Designing a minibinder against a CARD domain

A tryptophan, the largest of the amino acids, sits on a helix at the site considered here, among charged residues and a short stretch of proline and valine. The target is a CARD domain-containing protein from Carangaria, possibly just one domain of it, and the binder is a helical miniprotein of 65 residues. All structures and binding effects described here are predictions, and none has been measured.

Target sequence: MTEEKLKSVRTQFVSRVSEPVLQKLLDKLLECGVITDDEMDLSGTAKRAAKARVVIDTVRRKGSEASSALISALCEEDQWLSTELNLT

Starting binder: SDEEDEIADDLRDAGYALRQGTGSIAALERALRRARRYARRHRVSEDHREAIRVQEAVLERARRQ

Structure prediction before any mutation:
């Protein structure tokens, strides 16, 4: 299941994702309706690692479609990282 | 600390820029030297050490082209 895959790579995602990628992921998730304006606003004040935790945990909690949307967005925005995490 | 976090974030950003073709090997090398120098002089988190290790791998791959 996609949310289980994200759980397995959570520590690596949080430690490795860069701020510019994280911002692009948030923008894409908002655009496609996976996260709400309130969730986006809360992320805006967090440091990089905390923001990354909110992103990955939010999509995992919301289910497989949300989790797949994050994976697709990451593949688009940082192909190297998606490959390193075995998400391709 | 704020300085430790800034150094690790700058290092991640330099590695990302190199992978995207908007940065340079030289810029990543400078960021790594800064991060390593900080780690020699201070106790650093696992996050800082992992940033160094990961971006060293990025640099190594870039040099083999």
């Amino acid at each position: 299941m996609t949310e289980e895959k994200l759980k397995s790579v959570r520590t690596q995602f949080v430690s490795r994702v860069s701020e510019p990628v994280l911002q692009k992921l948030l923008d894409k998730l908002l655009e496609c309706g996976v996260i709400t304006d309130d969730e986006m606003d809360l992320s805006g004040t967090a440091k990089r690692a905390a923001k990354a935790r909110v992103v990955i945990d939010t999509v995992r909690r919301k289910g497989s479609e949300a989790s797949s949307a994050l994976i697709s967005a990451l593949c688009e925005e940082d192909q190297w990282l998606s490959t390193e995490l075995n998400l391709t | 600390s704020d300085e430790e976090d800034e150094i690790a974030d700058d290092l991640r950003d330099a590695g990302y820029a190199l992978r995207q073709g908007t940065g340079s090997i030289a810029a990543l090398e400078r960021a790594l030297r800064r991060a390593r120098r900080y780690a020699r002089r201070h106790r650093v988190s696992e996050d800082h050490r992992e940033a160094i290790r990961v971006q060293e791998a990025v640099l190594e791959r870039a040099r083999r082209q």

The tryptophan is the target's W80. The binder's first helix runs past the target's K47, R48, P20 and D78, while its third helix faces S15, R16, W80 and E84. Each round mutates the parent, the best design so far, and is compared with it. A variant replaces the parent only if it ranks higher.

Round 1 mutates D to E at position 9, and the result is a large predicted loss. In the parent, D9 on the first helix forms a salt bridge with the target's R48. Glutamate keeps the charge and adds one methylene, yet the variant has no reliable pose. The bridge may depend on reach as well as charge.

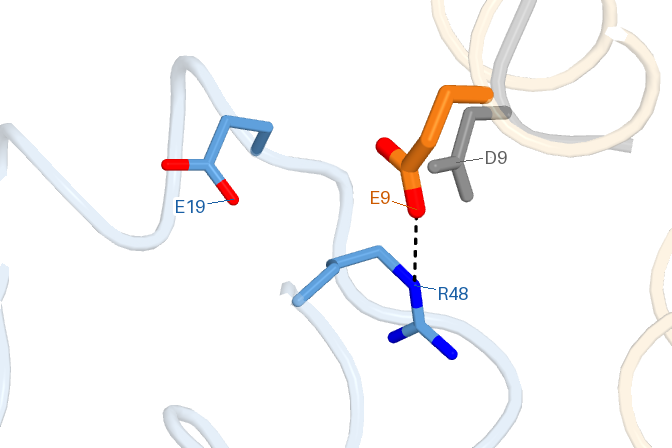
D to E at binder position 9 near the target's E19 and R48, with the old side chain gray, the new one orange and target residues blue. The close-ups each come from a single predicted structure, whose polar contacts are dashed; the text follows the consensus of the predictions, so the two can differ.

Round 2 combines D to E at position 47 with E to Y at position 50, and ranks far lower. On the parent's third helix, D47 pairs with the target's R48, while E50 hydrogen bonds to S15 and pairs with R16. One acid is lengthened and the other becomes a neutral ring. The binder can no longer be placed with confidence, and the two effects cannot be separated.

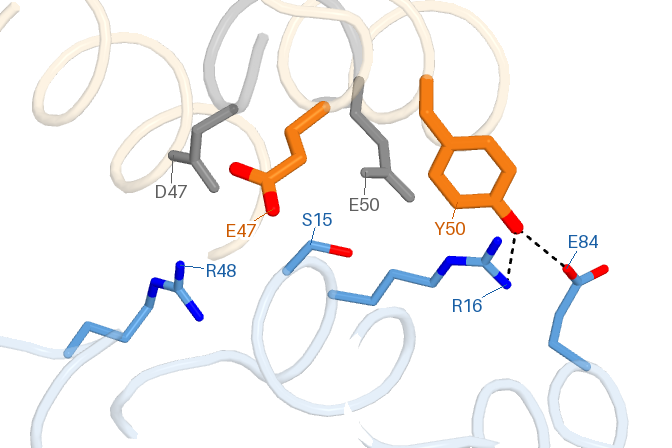
D to E at position 47 and E to Y at position 50, with the target's S15, R16, R48 and E84.

In round 3, Q to G at position 20 makes the modelled interaction weaker. The binder's Q20 only grazes the target's E77, so lost contact hardly explains why the pose becomes uncertain. Glycine may loosen this part of the first helix.

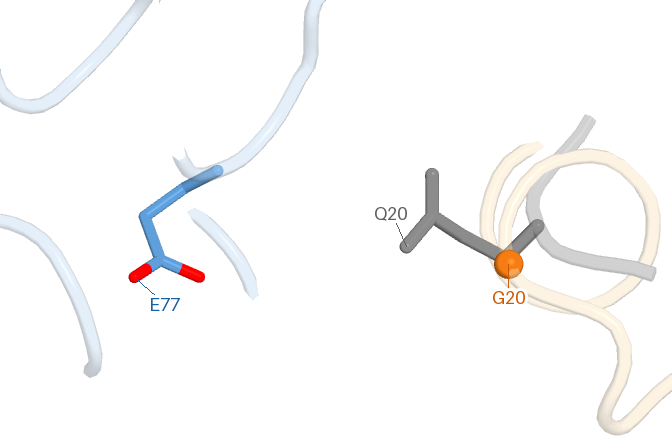
Q to G at position 20, beside the target's E77.

Round 4 brings Y to R at position 16 and E to Q at position 50, for a large predicted loss. The binder's Y16 lies against the target's P20, V21 and D78, and hydrogen bonds to K24 and the backbone of E77. Arginine lacks that aromatic face, and glutamine at 50 cannot form a salt bridge with the target's R16. Either could account for the lack of a dependable pose.

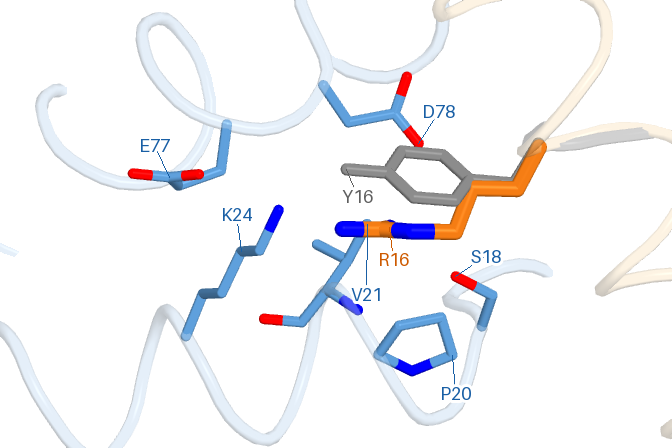
Y to R at position 16, laid onto the parent's pose, with the target's P20, V21, K24, E77 and D78.

Round 5 mutates Q to K at position 20 and ranks about level with the parent, which is kept. The lysine brushes the target's E76 and E77 without forming a salt bridge. Opposite charges that merely lie nearby seem to add little.

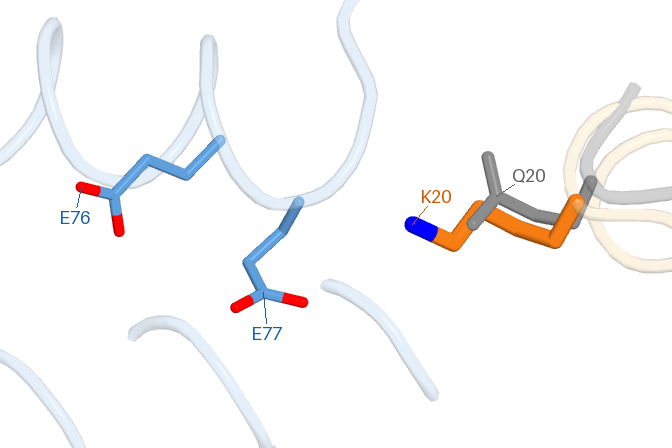
Q to K at position 20, near the target's E76 and E77.

With D to Y at position 9 and R to P at position 53, round 6 ranks far lower. Tyrosine removes the charge that pairs with the target's R48. The binder's R53 has no lasting contact, but proline lacks a backbone NH and tends to break a helix. Both are plausible reasons that no trustworthy pose emerges.

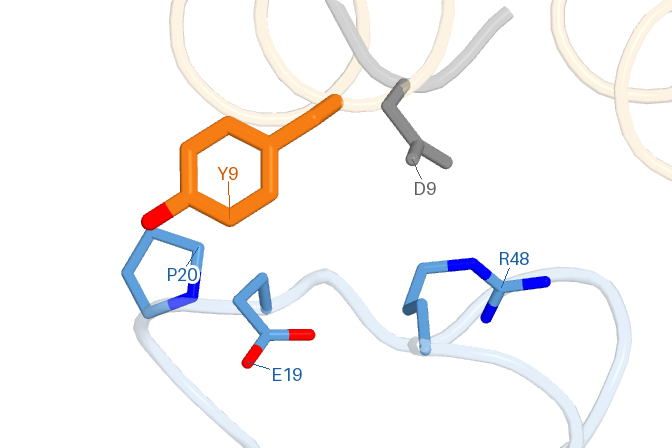
D to Y at position 9, with the target's E19, P20 and R48.

Round 7, V to A at position 54, gives a predicted loss. From the third helix, V54 rests against the target's R16 and W80. Alanine probably leaves too little nonpolar surface to fill that space, and the binder's placement becomes doubtful.

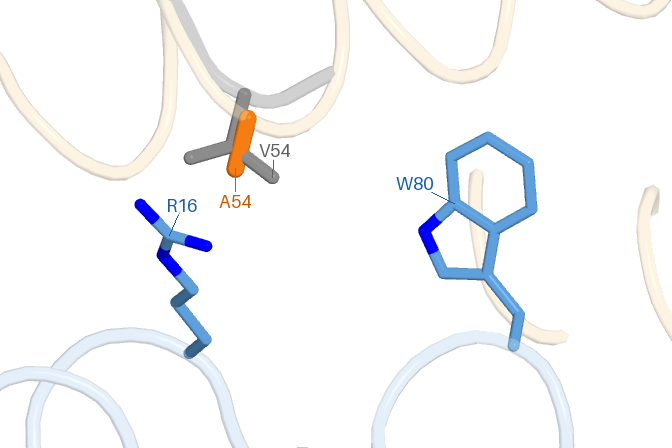
V to A at position 54, with the target's R16 and W80.

In round 8, Y to I at position 16 makes the modelled interaction much weaker. Isoleucine is hydrophobic, but has neither the flat ring that covers the target's P20 and V21 nor a hydroxyl. No convincing pose remains, suggesting that hydrophobicity alone is not enough here.

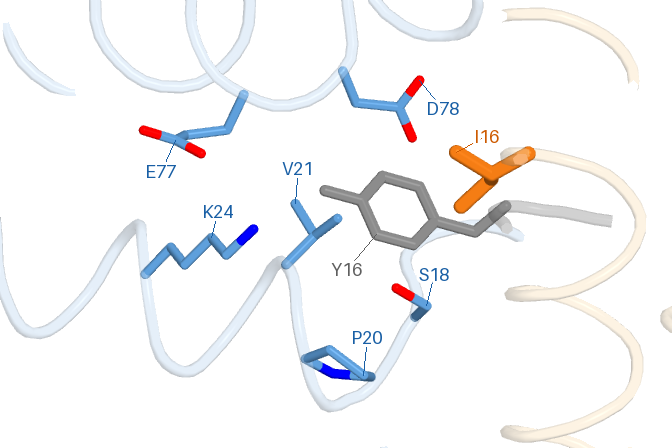
Y to I at position 16, with the target's P20, V21, K24, E77 and D78.

Round 9 mutates E to D at position 50, a predicted gain. Aspartate keeps both the hydrogen bond to the target's S15 and the salt bridge to R16. The partners being unchanged, the benefit may come from a shorter side chain that gives up less freedom on binding. The D50 design becomes the parent.

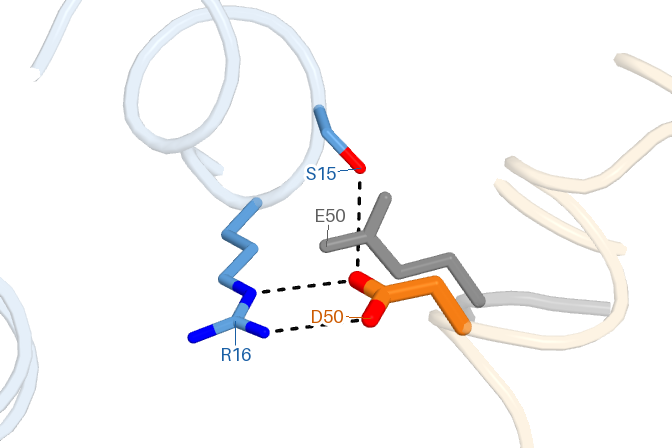
E to D at position 50, with the target's S15 and R16.

Round 10, Q to M at position 20, ranks far lower. Methionine loses the faint touch on the target's E77 and finds no other steady partner. This polar edge may suit glutamine and lysine better, but so small a change in contacts does not explain so large a drop.

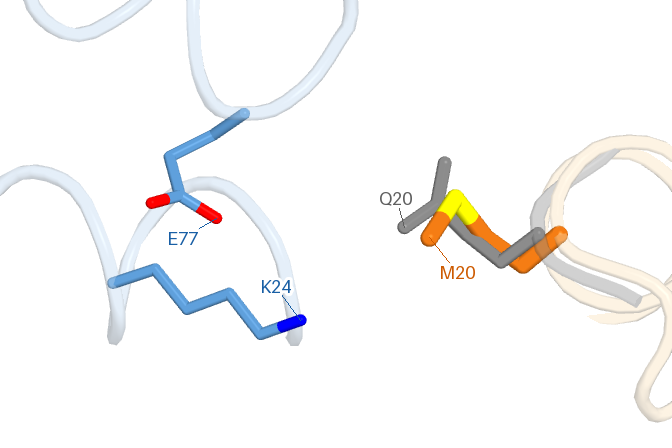
Q to M at position 20, near the target's K24 and E77.

For round 11, Y to K at position 16 brings a large predicted loss. Lysine could in principle pair with the target's E77 or D78, but it also approaches the positive K24 and offers no ring to P20 and V21. As with arginine and isoleucine, the pose is unreliable, which points to a need for tyrosine's shape.

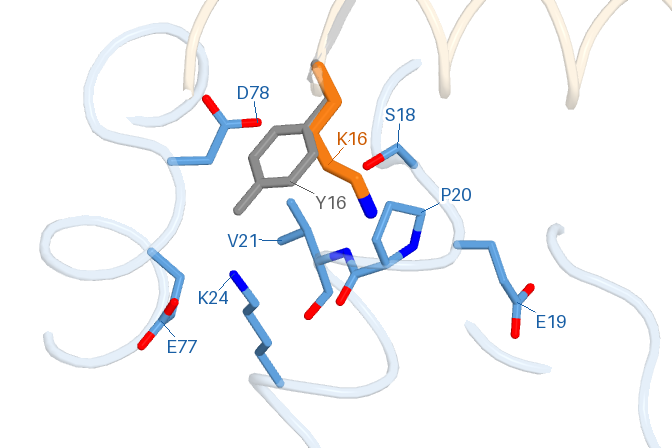
Y to K at position 16, laid onto the parent's pose, with the target's P20, V21, K24, E77 and D78.

Round 12 pairs R to F at position 12 with D to P at position 13, and the modelled interaction gets much weaker. The binder's R12 hydrogen bonds to the backbone of the target's S15 and lies against S18 and R48, despite sharing the latter's charge. D13 touches the target's P20. Phenylalanine cannot donate that hydrogen bond, and proline may kink the first helix, so either could leave the pose unresolved.

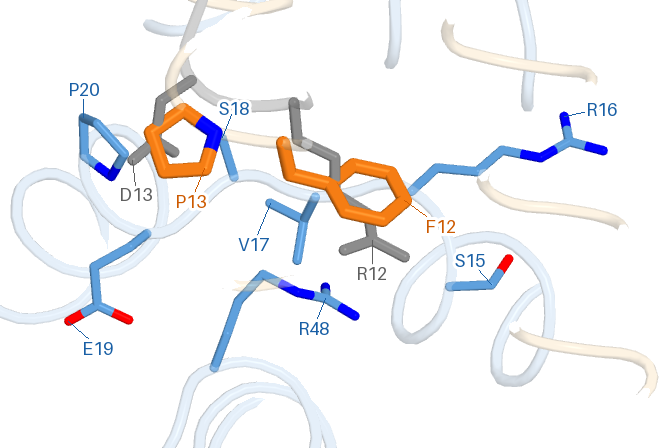
R to F at position 12 and D to P at position 13, with the target's S15, S18, P20 and R48.

Round 13 mutates A to G at position 8 and ranks far higher. Neither residue makes steady contact with the target, although the binder's D47 now settles against the target's S15. Removing a methyl from the first helix may let the helices sit slightly differently, but the contacts do not account for the size of the effect. G8 is carried forward alongside D50.

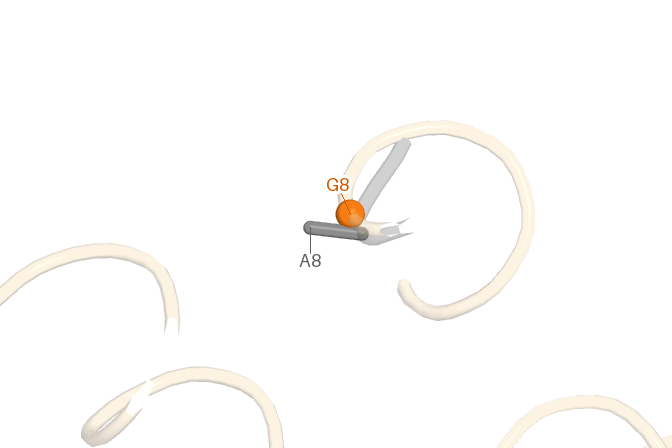
A to G at position 8, with no target residue close enough to be drawn.

Round 14 introduces A to Y at position 17 and A to R at position 57, giving a predicted gain. Neither alanine had a steady contact. Y17 now packs against the target's P20, and R57 forms a salt bridge with E84, though it comes close to the like-charged R16. The binder's Y16 loses its hydrogen bond to the E77 backbone. The new contacts apparently outweigh these costs, and both mutations enter the parent with their shares unknown.

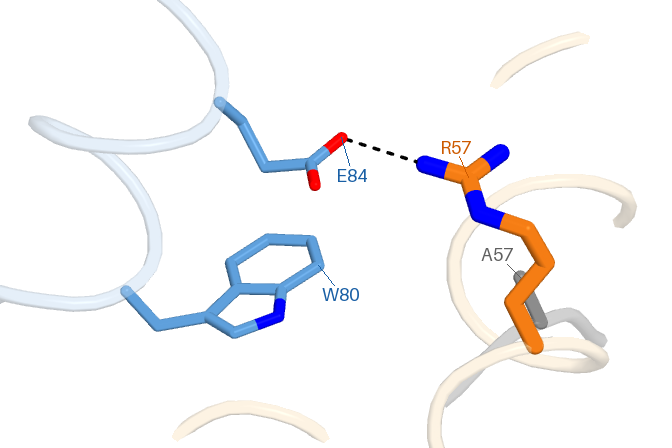
A to R at position 57, with the target's W80 and E84.

Round 15 makes R to Q at position 19 and D to E at position 50, and the predicted loss is large. On the first helix, Q19 still lies against the target's W80 but lacks arginine's salt bridge to D78. E50 keeps the same partners, and the binder's Y16 regains its bond to the E77 backbone. The missing bridge is a likely contributor, but the variant also undoes the mutation favored in round 9.

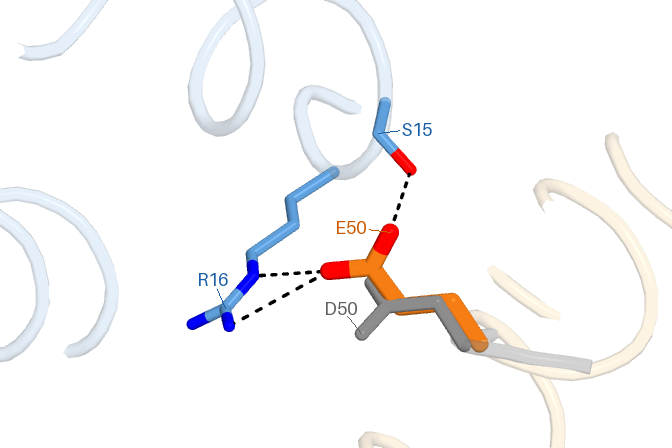
D to E at position 50, with the target's S15 and R16.

Round 16, with Y to M at position 17 and Q to H at position 20, ranks lower. Methionine gives up the tyrosine's packing on the target's P20, while histidine only skims E77 and D78. The lost ring could explain this, but position 20 has been sensitive on its own, so the cause stays open.

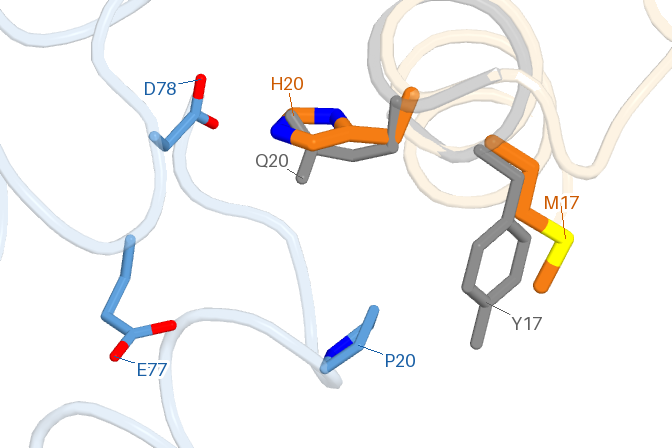
Y to M at position 17 and Q to H at position 20, with the target's P20, E77 and D78.

The best design is therefore that of round 14, carrying G8, Y17, D50 and R57. It ranks far higher than the starting binder, and its interface is predicted with confidence.

Final binder: SDEEDEIGDDLRDAGYYLRQGTGSIAALERALRRARRYARRHRVSEDHRDAIRVQERVLERARRQ

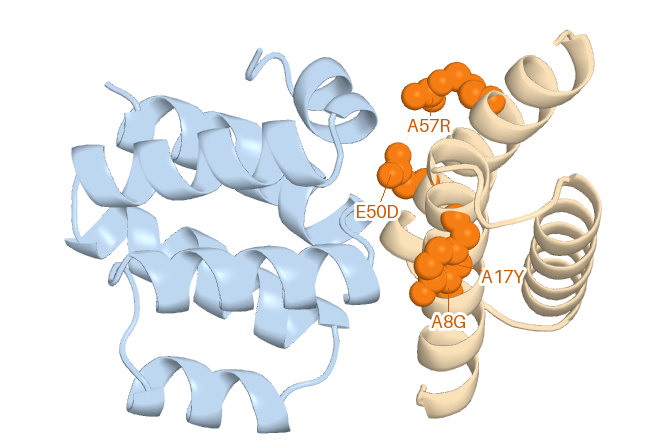
The final complex, with the target pale blue, the binder pale orange and the side chains that differ from the start as orange spheres.

For this target, the predictions favor short acids facing the basic residues: binder D9 at the target's R48, and binder D50 at S15 and R16. In the final model, binder D2 and D5 also pair with the target's K47, and binder D47 hydrogen bonds to S15. The target's P20 and V21 appear to want an aromatic ring, supplied by binder Y16, with Y17 adding cover on P20. The target's W80 takes nonpolar packing from binder V54 and V58. Binder R19 and R57 meet the target's D78 and E84, and binder R12 reaches the S15 backbone, though these arginines and Y17 were changed only in pairs.

Away from direct contact, the predictions favor glycine at binder position 8 and glutamine or lysine at 20. They argue against lengthening the acids at 9 and 50, replacing the ring at 16, shrinking the valine at 54, placing glycine or methionine at 20 and, less certainly, putting proline inside either helix.